# Design review: a minibinder against a Clostridiaceae aldo/keto reductase

The starting design is a 63-residue minibinder of strands and loops, modelled with its strands paired to those of an aldo/keto reductase from Clostridiaceae. Structures and binding changes alike are computed, not measured in the lab.

Target sequence, possibly one domain of the protein: MEYVQLGNTGLEVSRLCFGGLVIGPLQVNLPVEKGADVIVRALDLGINFIDTADLYDTYSHIREAIKRTGKKPIVASRCYAYTREGAARSLEKARKELDMDVIDIFGLHEQESRLTLKGHEEALDYFFNAREKGLIKAVGVSTHNIEVVEACTEIPEIDAR

Starting design: GRLRLRPATEEEVGGLFRLKFLVIFSEDEIIILPMELSVLEDEDDDEPIIVAVFPEKVFDIDR

Backbone model:
Amino acid sequence: MEYVQLGNTGLEVSRLCFGGLVIGPLQVNLPVEKGADVIVRALDLGINFIDTADLYDTYSHIREAIKRTGKKPIVASRCYAYTREGAARSLEKARKELDMDVIDIFGLHEQESRLTLKGHEEALDYFFNAREKGLIKAVGVSTHNIEVVEACTEIPEIDAR
Amino acid sequence: GRLRLRPATEEEVGGLFRLKFLVIFSEDEIIILPMELSVLEDEDDDEPIIVAVFPEKVFDIDR
């Protein structure tokens, strides 16, 4: 297994990342115990990076796998919240259900356009504040659109404060 | 067993996009992590694992 440093975050991740969507109710819908079996197998192969989202409903599967192995994978999760209050609730749910005081990477799910990203600016601002408070190590934004990636590099709130 | 890595089909991931980006904002840089959904197969095991594969080079943007 090859491992990569994620810039200056202090996070060293396996180049293979376990995806949480497929085992959850949106796809195969494995019971917690069976989903955890799959995750444990990924961890035993040397994967230390897990990618999921609140919508995937797989926090309990991940929590169980962590409990069984005693390993501490790096977890990236995300939500569709667009208000500060919604962002706060989503992060607290993740921290509670994963039983993790600090989430490694947390933020916005599937931002489809520059306009979508701007419409979520309050939630994004909340996540930057949460990072400053030590509740998350890094803020994430997921997208299938390279123009949204470009827009993320232009966000002034990151540079200002 | 023998492990194999290949791109996932749309059928295997239920219509998910195989390529997506995770943009990561650290204290002093922006990391762009391109991700490709793939299947990790064990010849001795009938249950493949769906994984994301990162390129060797991760793109960093200093601020």
């Amino acid at each position: 297994m090859e491992y990569v440093q994620l810039g200056n975050t202090g996070l060293e991740v396996s180049r293979l990342c376990f995806g949480g969507l497929v085992i959850g109710p949106l796809q195969v819908n494995l019971p917690v115990e069976k989903g955890a079996d799959v995750i444990v197998r990924a961890l035993d192969l040397g994967i230390n990076f897990i990618d999921t989202a609140d919508l995937y409903d797989t926090y309990s599967h991940i929590r169980e796998a962590i409990k069984r192995t005693g390993k501490k994978p790096i977890v990236a999760s995300r939500c569709y919240a667009y208000t500060r209050e919604g962002a706060a609730r989503s992060l607290e749910k993740a921290r509670k259900e994963l039983d993790m005081d600090v989430i490694d990477i947390f933020g916005l799910h599937e931002q489809e356009s520059r306009l979508t990203l701007k419409g979520h600016e309050e939630a994004l601002d909340y996540f930057f504040n949460a990072r400053e408070k030590g509740l998350i190590k890094a803020v994430g934004v997921s997208t299938h659109n390279i123009e949204v990636v470009e827009a993320c590099t232009e966000i002034p709130e990151i540079d200002a404060r | 067993g023998r492990l194999r890595l290949r791109p996932a089909t749309e059928e295997e991931v239920g219509g998910l996009f195989r390529l997506k980006f995770l943009v990561i904002f650290s204290e002093d840089e922006i990391i762009i992590l391109p991700m490709e959904l793939s299947v990790l197969e064990d010849e001795d095991d009938d249950e493949p694992i769906i994984v994301a594969v990162f390129p060797e080079k991760v793109f960093d943007i200093d601020r």

The binder's second strand makes backbone hydrogen bonds from F21, V23 and F25 to target T143, V141 and V139. Binder A52, in the fourth strand, and F54, just beyond it, pair likewise with target C17 and R15. Nonpolar side chains fill in around these pairings: binder L33 meets target F49, and binder I49 lies against target F18, R41 and A42. Salt bridges join binder K20 to target D51 and binder D45 to target R41.

## 1. E29Q

Following E29Q, the target is predicted to be bound better than by the starting design. Either side chain at this third-strand position rests against target G7 and N8 and hydrogen-bonds to the N8 backbone, so the local change is chiefly a loss of charge. New hydrogen bonds elsewhere, from binder D28 to target N8 and between the backbones of binder I50 and target G19, may contribute. This mutant becomes the running best.

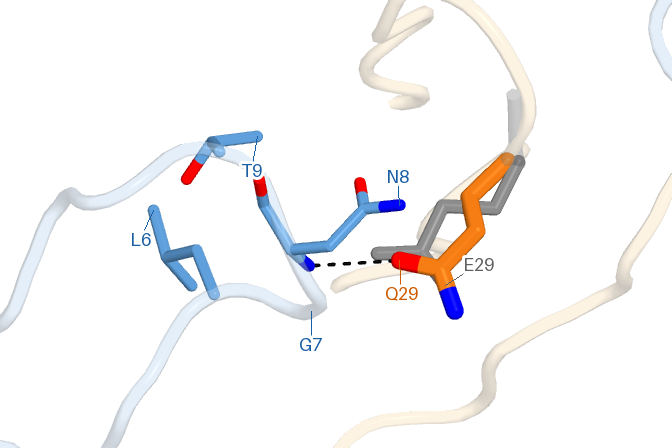
E29Q, with the old side chain gray, the new one orange and target L6, G7, N8 and T9 blue. Dashes in these pictures mark polar contacts in a single prediction; the text counts only contacts that most of the models share.

## 2. D45H

Predicted binding under D45H is improved. This binder loop residue gives up its salt bridge to target R41, but the histidine still lies against the arginine, suggesting that the charge pair is dispensable. Further loop contacts appear: binder E11 hydrogen-bonds through its backbone to target Q27, and binder L16 reaches target G19 and Y56. D45H is carried forward with E29Q.

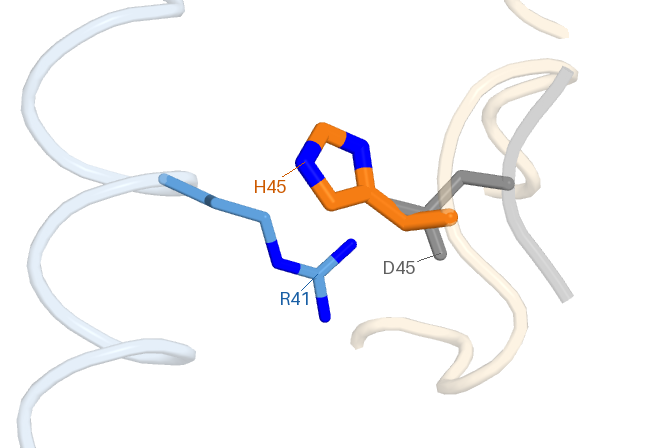
D45H beside target R41.

## 3. Q29S and F54Y

Against the running best, Q29S with F54Y is predicted to make a poorer binder. The short serine loses the hydrogen bond to target N8 and only grazes that residue. The tyrosine stays against target V4, S14, R15 and F49 and hydrogen-bonds to the V13 and S14 backbone, but loses the backbone pairing with R15. Either mutation could be responsible, and neither is kept.

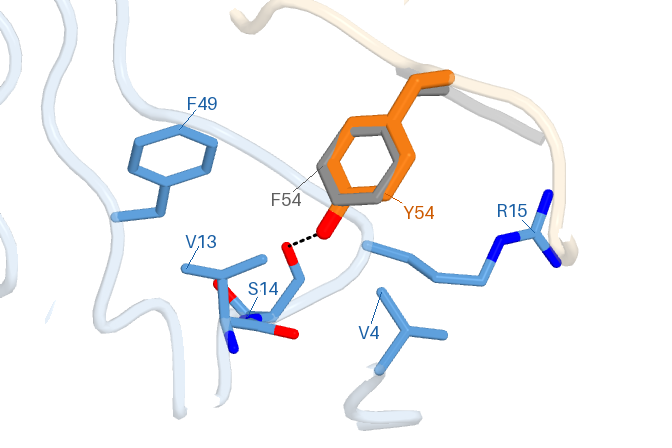
F54Y among target V4, V13, S14, R15 and F49.

## 4. S26D and F54D

Following S26D and F54D, the target is expected to be bound worse than by the running best. Binder position 26, ending the second strand, trades a backbone hydrogen bond to target R131 for contacts with target N8 and T9. Binder D54 retains none of the phenylalanine's contacts. A charge probably suits that largely nonpolar patch poorly, though the two effects cannot be separated. Both mutations are dropped.

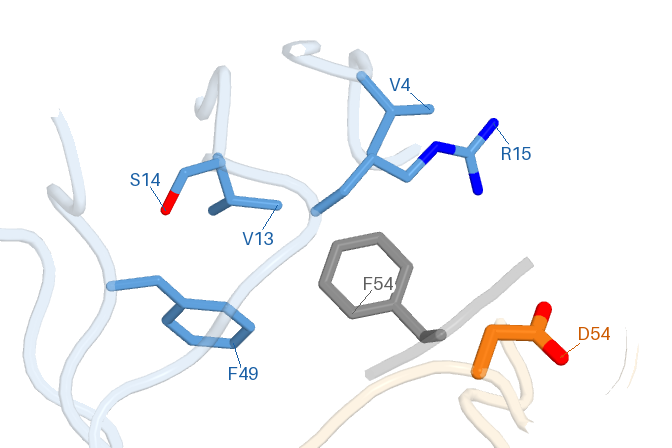
F54D with target V4, V13, S14, R15 and F49.

## 5. V13Y and I32T

Modelled binding under V13Y and I32T is impaired. Binder loop position 13 only skims the target near Q27 with either side chain. In the third strand, threonine keeps the isoleucine's contact with target V149 but offers it a smaller, more polar surface. That is a plausible cost, although the contacts do not single out either mutation. The running best stands.

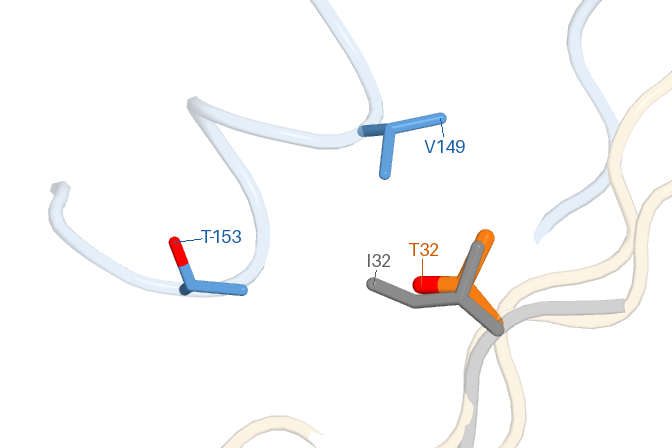
I32T near target V149 and T153.

## 6. I49F

Against the running best, I49F is predicted to weaken binding. The ring keeps the isoleucine's contacts with target F18, R41 and A42 and extends to target V38, L45 and I47. Touching more of the target does not help here, perhaps because a bulky, rigid ring fits awkwardly between the binder strand and the target helix. Isoleucine stays.

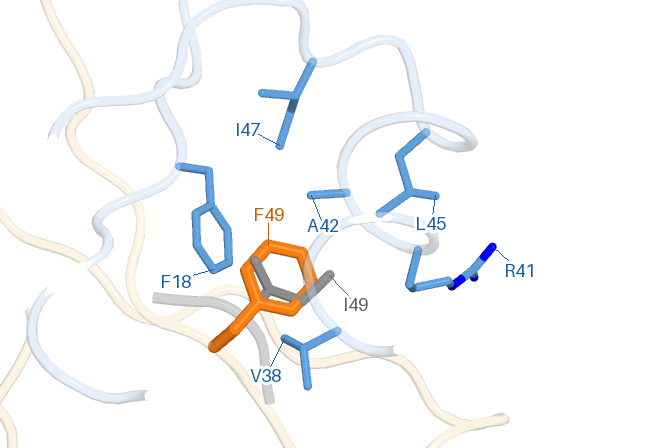
Binder I49F among target F18, V38, R41, A42, L45 and I47.

## 7. S26D and L33I

Following S26D and L33I, the target is predicted to be bound far worse than by the running best. Binder D26 again leaves target R131 for N8 and T9. At third-strand position 33, leucine spans target L6 and F49, whereas isoleucine, which branches closer to the backbone, reaches only L6. The lost reach may matter, but S26D could share the cost. Neither is retained.

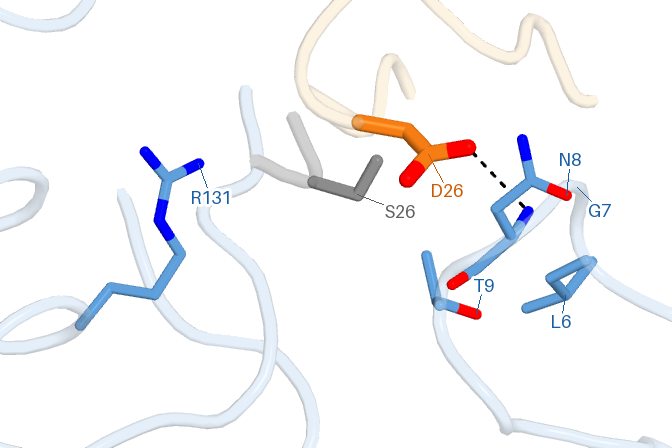
S26D with target L6, G7, N8, T9 and R131.

## 8. L33A

Computed binding under L33A is severely impaired. Alanine is too short to reach target L6 or F49 and has no lasting contact with the target. Binder F54 picks up target L6, without making up the difference. This single mutation points to binder L33 as a hydrophobic anchor, consistent with the L33I mutant, and the leucine is kept.

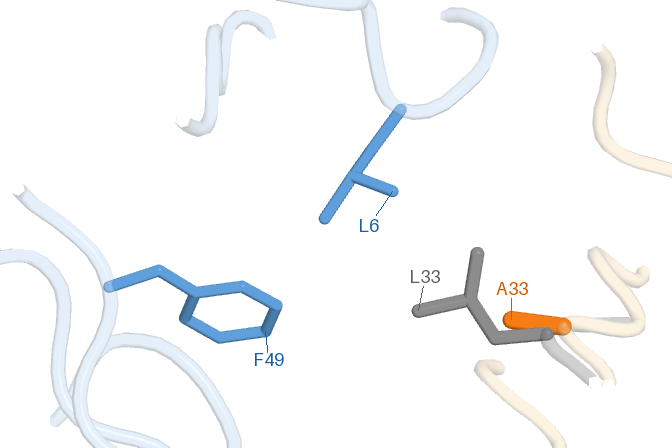
L33A facing target L6 and F49.

## 9. I49D

Against the running best, I49D is predicted to make a much poorer binder. The aspartate forms a salt bridge with target R41, as does binder D42, but gives up the isoleucine's contacts with target F18 and A42. The likely reading is that charge pairing cannot repay the loss of nonpolar packing at this site. The mutation is discarded.

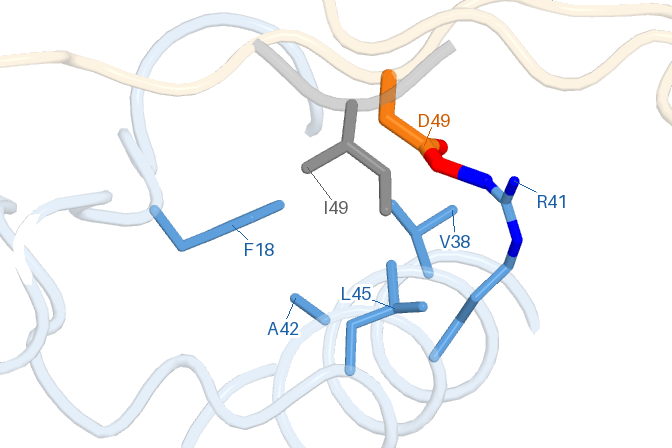
I49D among target F18, V38, R41, A42 and L45.

## 10. G14H

Following G14H, the target is expected to be bound less well than by the running best. This binder loop position only brushes target Q27 before and after, so its own contacts do not explain the result. The loop may need glycine's backbone freedom. Binder E11 and L16 lose the contacts gained with D45H, but distant mutations disturb those too. Glycine remains.

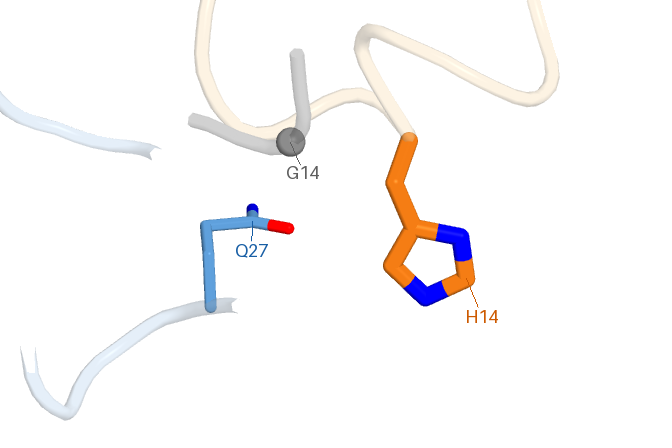
G14H near target Q27.

## 11. K20Q and F54I

Predicted binding under K20Q and F54I is improved. In the second strand, glutamine keeps the lysine's contact with target H144 and adds S142. It also removes a positive charge that some earlier models place near target R78. Binder I54 lets go of target V4, V13 and S14, but keeps F49 and the backbone pairing with R15, and gains C17. Binder V58 now covers target V4 and L6, and binder M35 meets target D51.

Neither mutation can take the credit alone, and both are carried forward. The binder loop contacts gained with D45H vanish here as well, so they appear inessential.

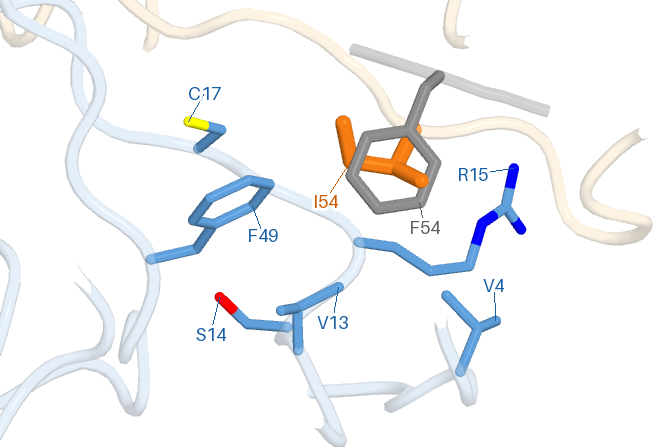
F54I among target V4, V13, S14, R15, C17 and F49.

## 12. E27P and I49L

Against the running best, E27P with I49L is predicted to leave binding about unchanged. In the binder loop after the second strand, proline settles against target R131, which the glutamate hardly reaches. Binder L49 holds target R41 and A42 but loses F18, and binder D28 loses its hydrogen bond to target N8. The mutations may be neutral or may offset each other, and this mutant is not adopted.

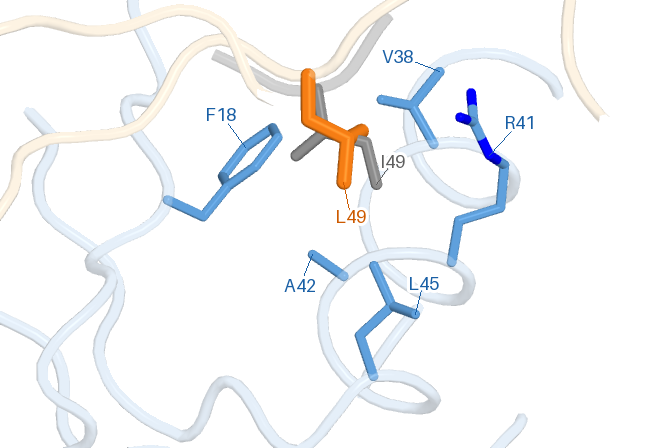
I49L, made together with E27P, among target F18, V38, R41, A42 and L45.

## 13. E56Q

Following E56Q, the target is predicted to be bound about as well as by the running best. The mutation removes a negative charge from a binder loop close to target E2, leaving a glutamine in only glancing contact with target E2, V4 and R15. The apparent repulsion therefore seems to cost little, and the glutamate stays.

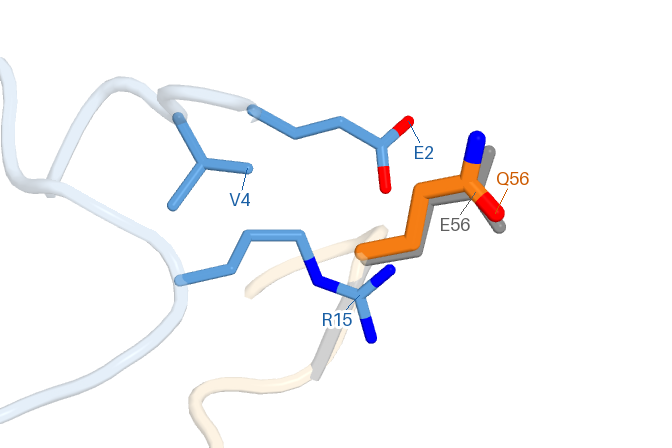
E56Q near target E2, V4 and R15.

## 14. I49L

Modelled binding under I49L alone is preserved. Leucine again lies against target R41 and A42 without reaching F18, so that contact seems dispensable by itself. Taken with the phenylalanine and aspartate mutants, this suggests that the site prefers a medium-sized aliphatic side chain and tolerates different branching. The running best keeps isoleucine.

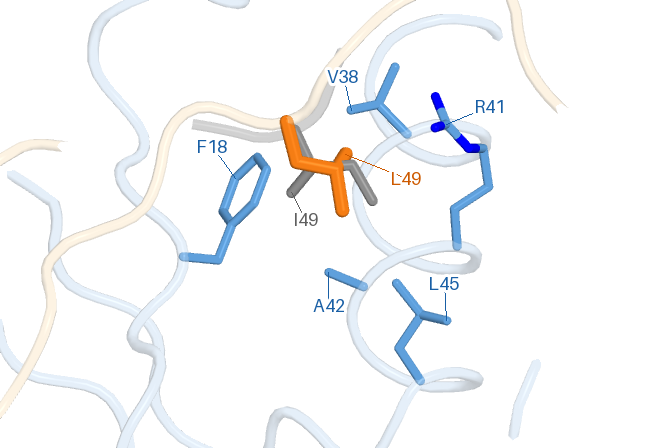
I49L with target F18, V38, R41, A42 and L45.

## 15. L22N and L40K

Against the running best, L22N with L40K is predicted to make a far poorer binder. Binder L22, in the second strand, sits loosely by target D51, A76, R78 and G140 to S142, whereas asparagine hydrogen-bonds to D51 and R78. In the third strand, lysine loses the leucine's light contact with target L16 and L45. One or both leucines may provide nonpolar cover that the new hydrogen bonds cannot replace. Both leucines stay.

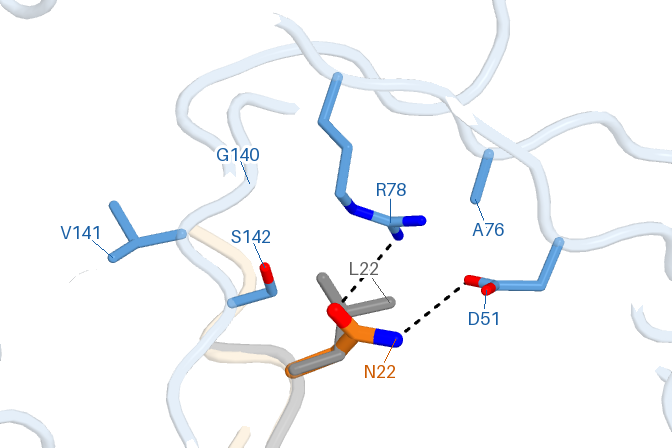
L22N among target D51, A76, R78, G140, V141 and S142.

## 16. A52S

Following A52S, the target is expected to be bound about as well as by the running best. This fourth-strand residue pairs with target C17 through its backbone, which serine does just as alanine does. The added hydroxyl finds no partner on the target, and the mutation is not taken up.

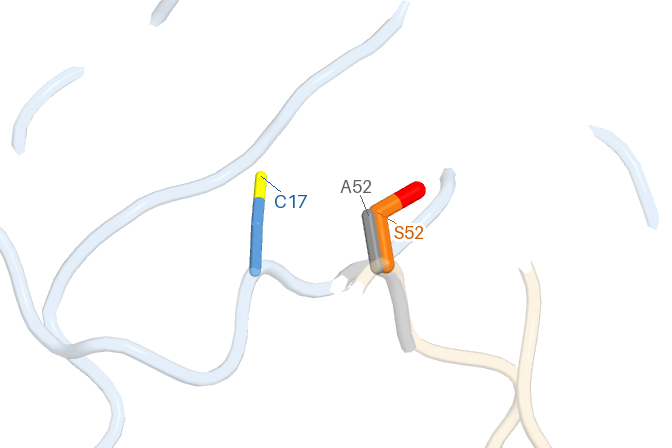
A52S beside target C17.

## 17. F21Y

Computed binding under F21Y is essentially preserved. Tyrosine keeps the second strand's backbone hydrogen bond with target T143 and the ring's contacts with target I146 and V149, while also touching H144. The shared aromatic ring probably does the useful work, with little added by the hydroxyl. Phenylalanine is retained.

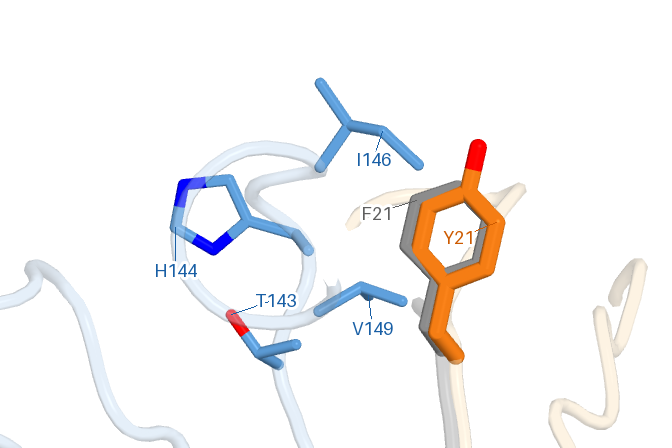
F21Y with target T143, H144, I146 and V149.

## 18. E27P and V53L

Against the running best, E27P with V53L is predicted to make a better binder. Proline again rests against target R131 and may stiffen its loop. Fourth-strand position 53 only grazes target R15 and L16 with either side chain. Elsewhere, binder L22 meets target S142, and binder E56 forms a salt bridge with target R15.

The contacts do not settle the cause: E27P brings no gain alongside I49L, V53L is never tried alone, and the same salt bridge appears in the much poorer mutant 15. Both mutations are kept.

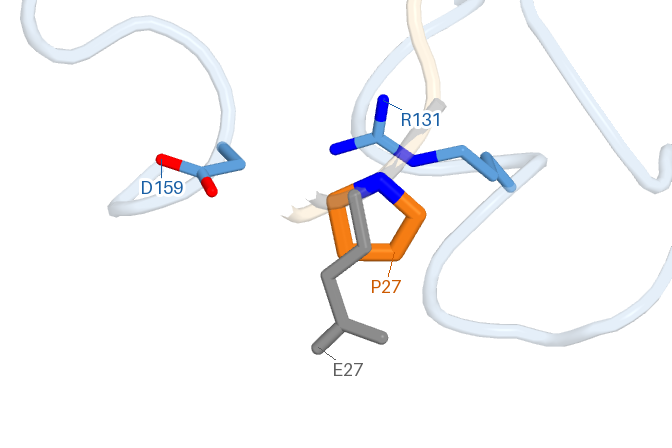
E27P near target R131 and D159.

## The final design

Mutant 18 is the overall best, carrying K20Q, E27P, E29Q, D45H, V53L and F54I. It is predicted to bind far better than the starting design, and its interface is modelled with confidence.

Final sequence: GRLRLRPATEEEVGGLFRLQFLVIFSPDQIIILPMELSVLEDEDHDEPIIVALIPEKVFDIDR

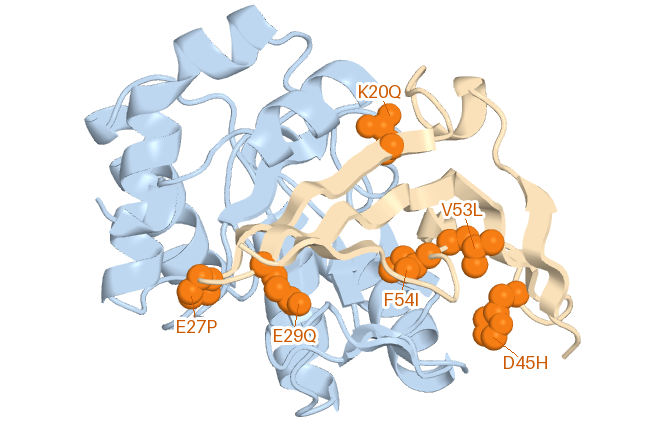
The final complex, with the target pale blue, the binder pale orange and side chains that differ from the start as orange spheres.

## What this target wants from a binder

The predictions favor a binder that pairs its backbone with two stretches of the target: binder positions 21, 23 and 25 with target T143, V141 and V139, and positions 50, 52 and 54 with target G19, C17 and R15. Binder V23 and F25 also supply nonpolar packing, though neither is varied.

Among the binder's side chains, the clearest preferences are leucine at 33, spanning target L6 and F49, and isoleucine or leucine at 49, against target R41 and A42. Neutral glutamine at 29 and histidine at 45 are favored over the original acids. Position 21 accepts phenylalanine or tyrosine, 52 alanine or serine, and 56 glutamate or glutamine. Glutamine at 20 with isoleucine at 54, and proline at 27 with leucine at 53, are supported only as pairs.

The predictions argue against shortening binder L33, placing a ring or an acid at 49, and replacing G14 with histidine. Less certainly, since the mutations come in pairs, they disfavor polar replacements at 22, 32, 40 and 54, aspartate at 26, serine at 29 and tyrosine at 13. Overall, they favor well-fitted nonpolar side chains and intact strand pairing over salt bridges or hydrogen bonds gained at their expense.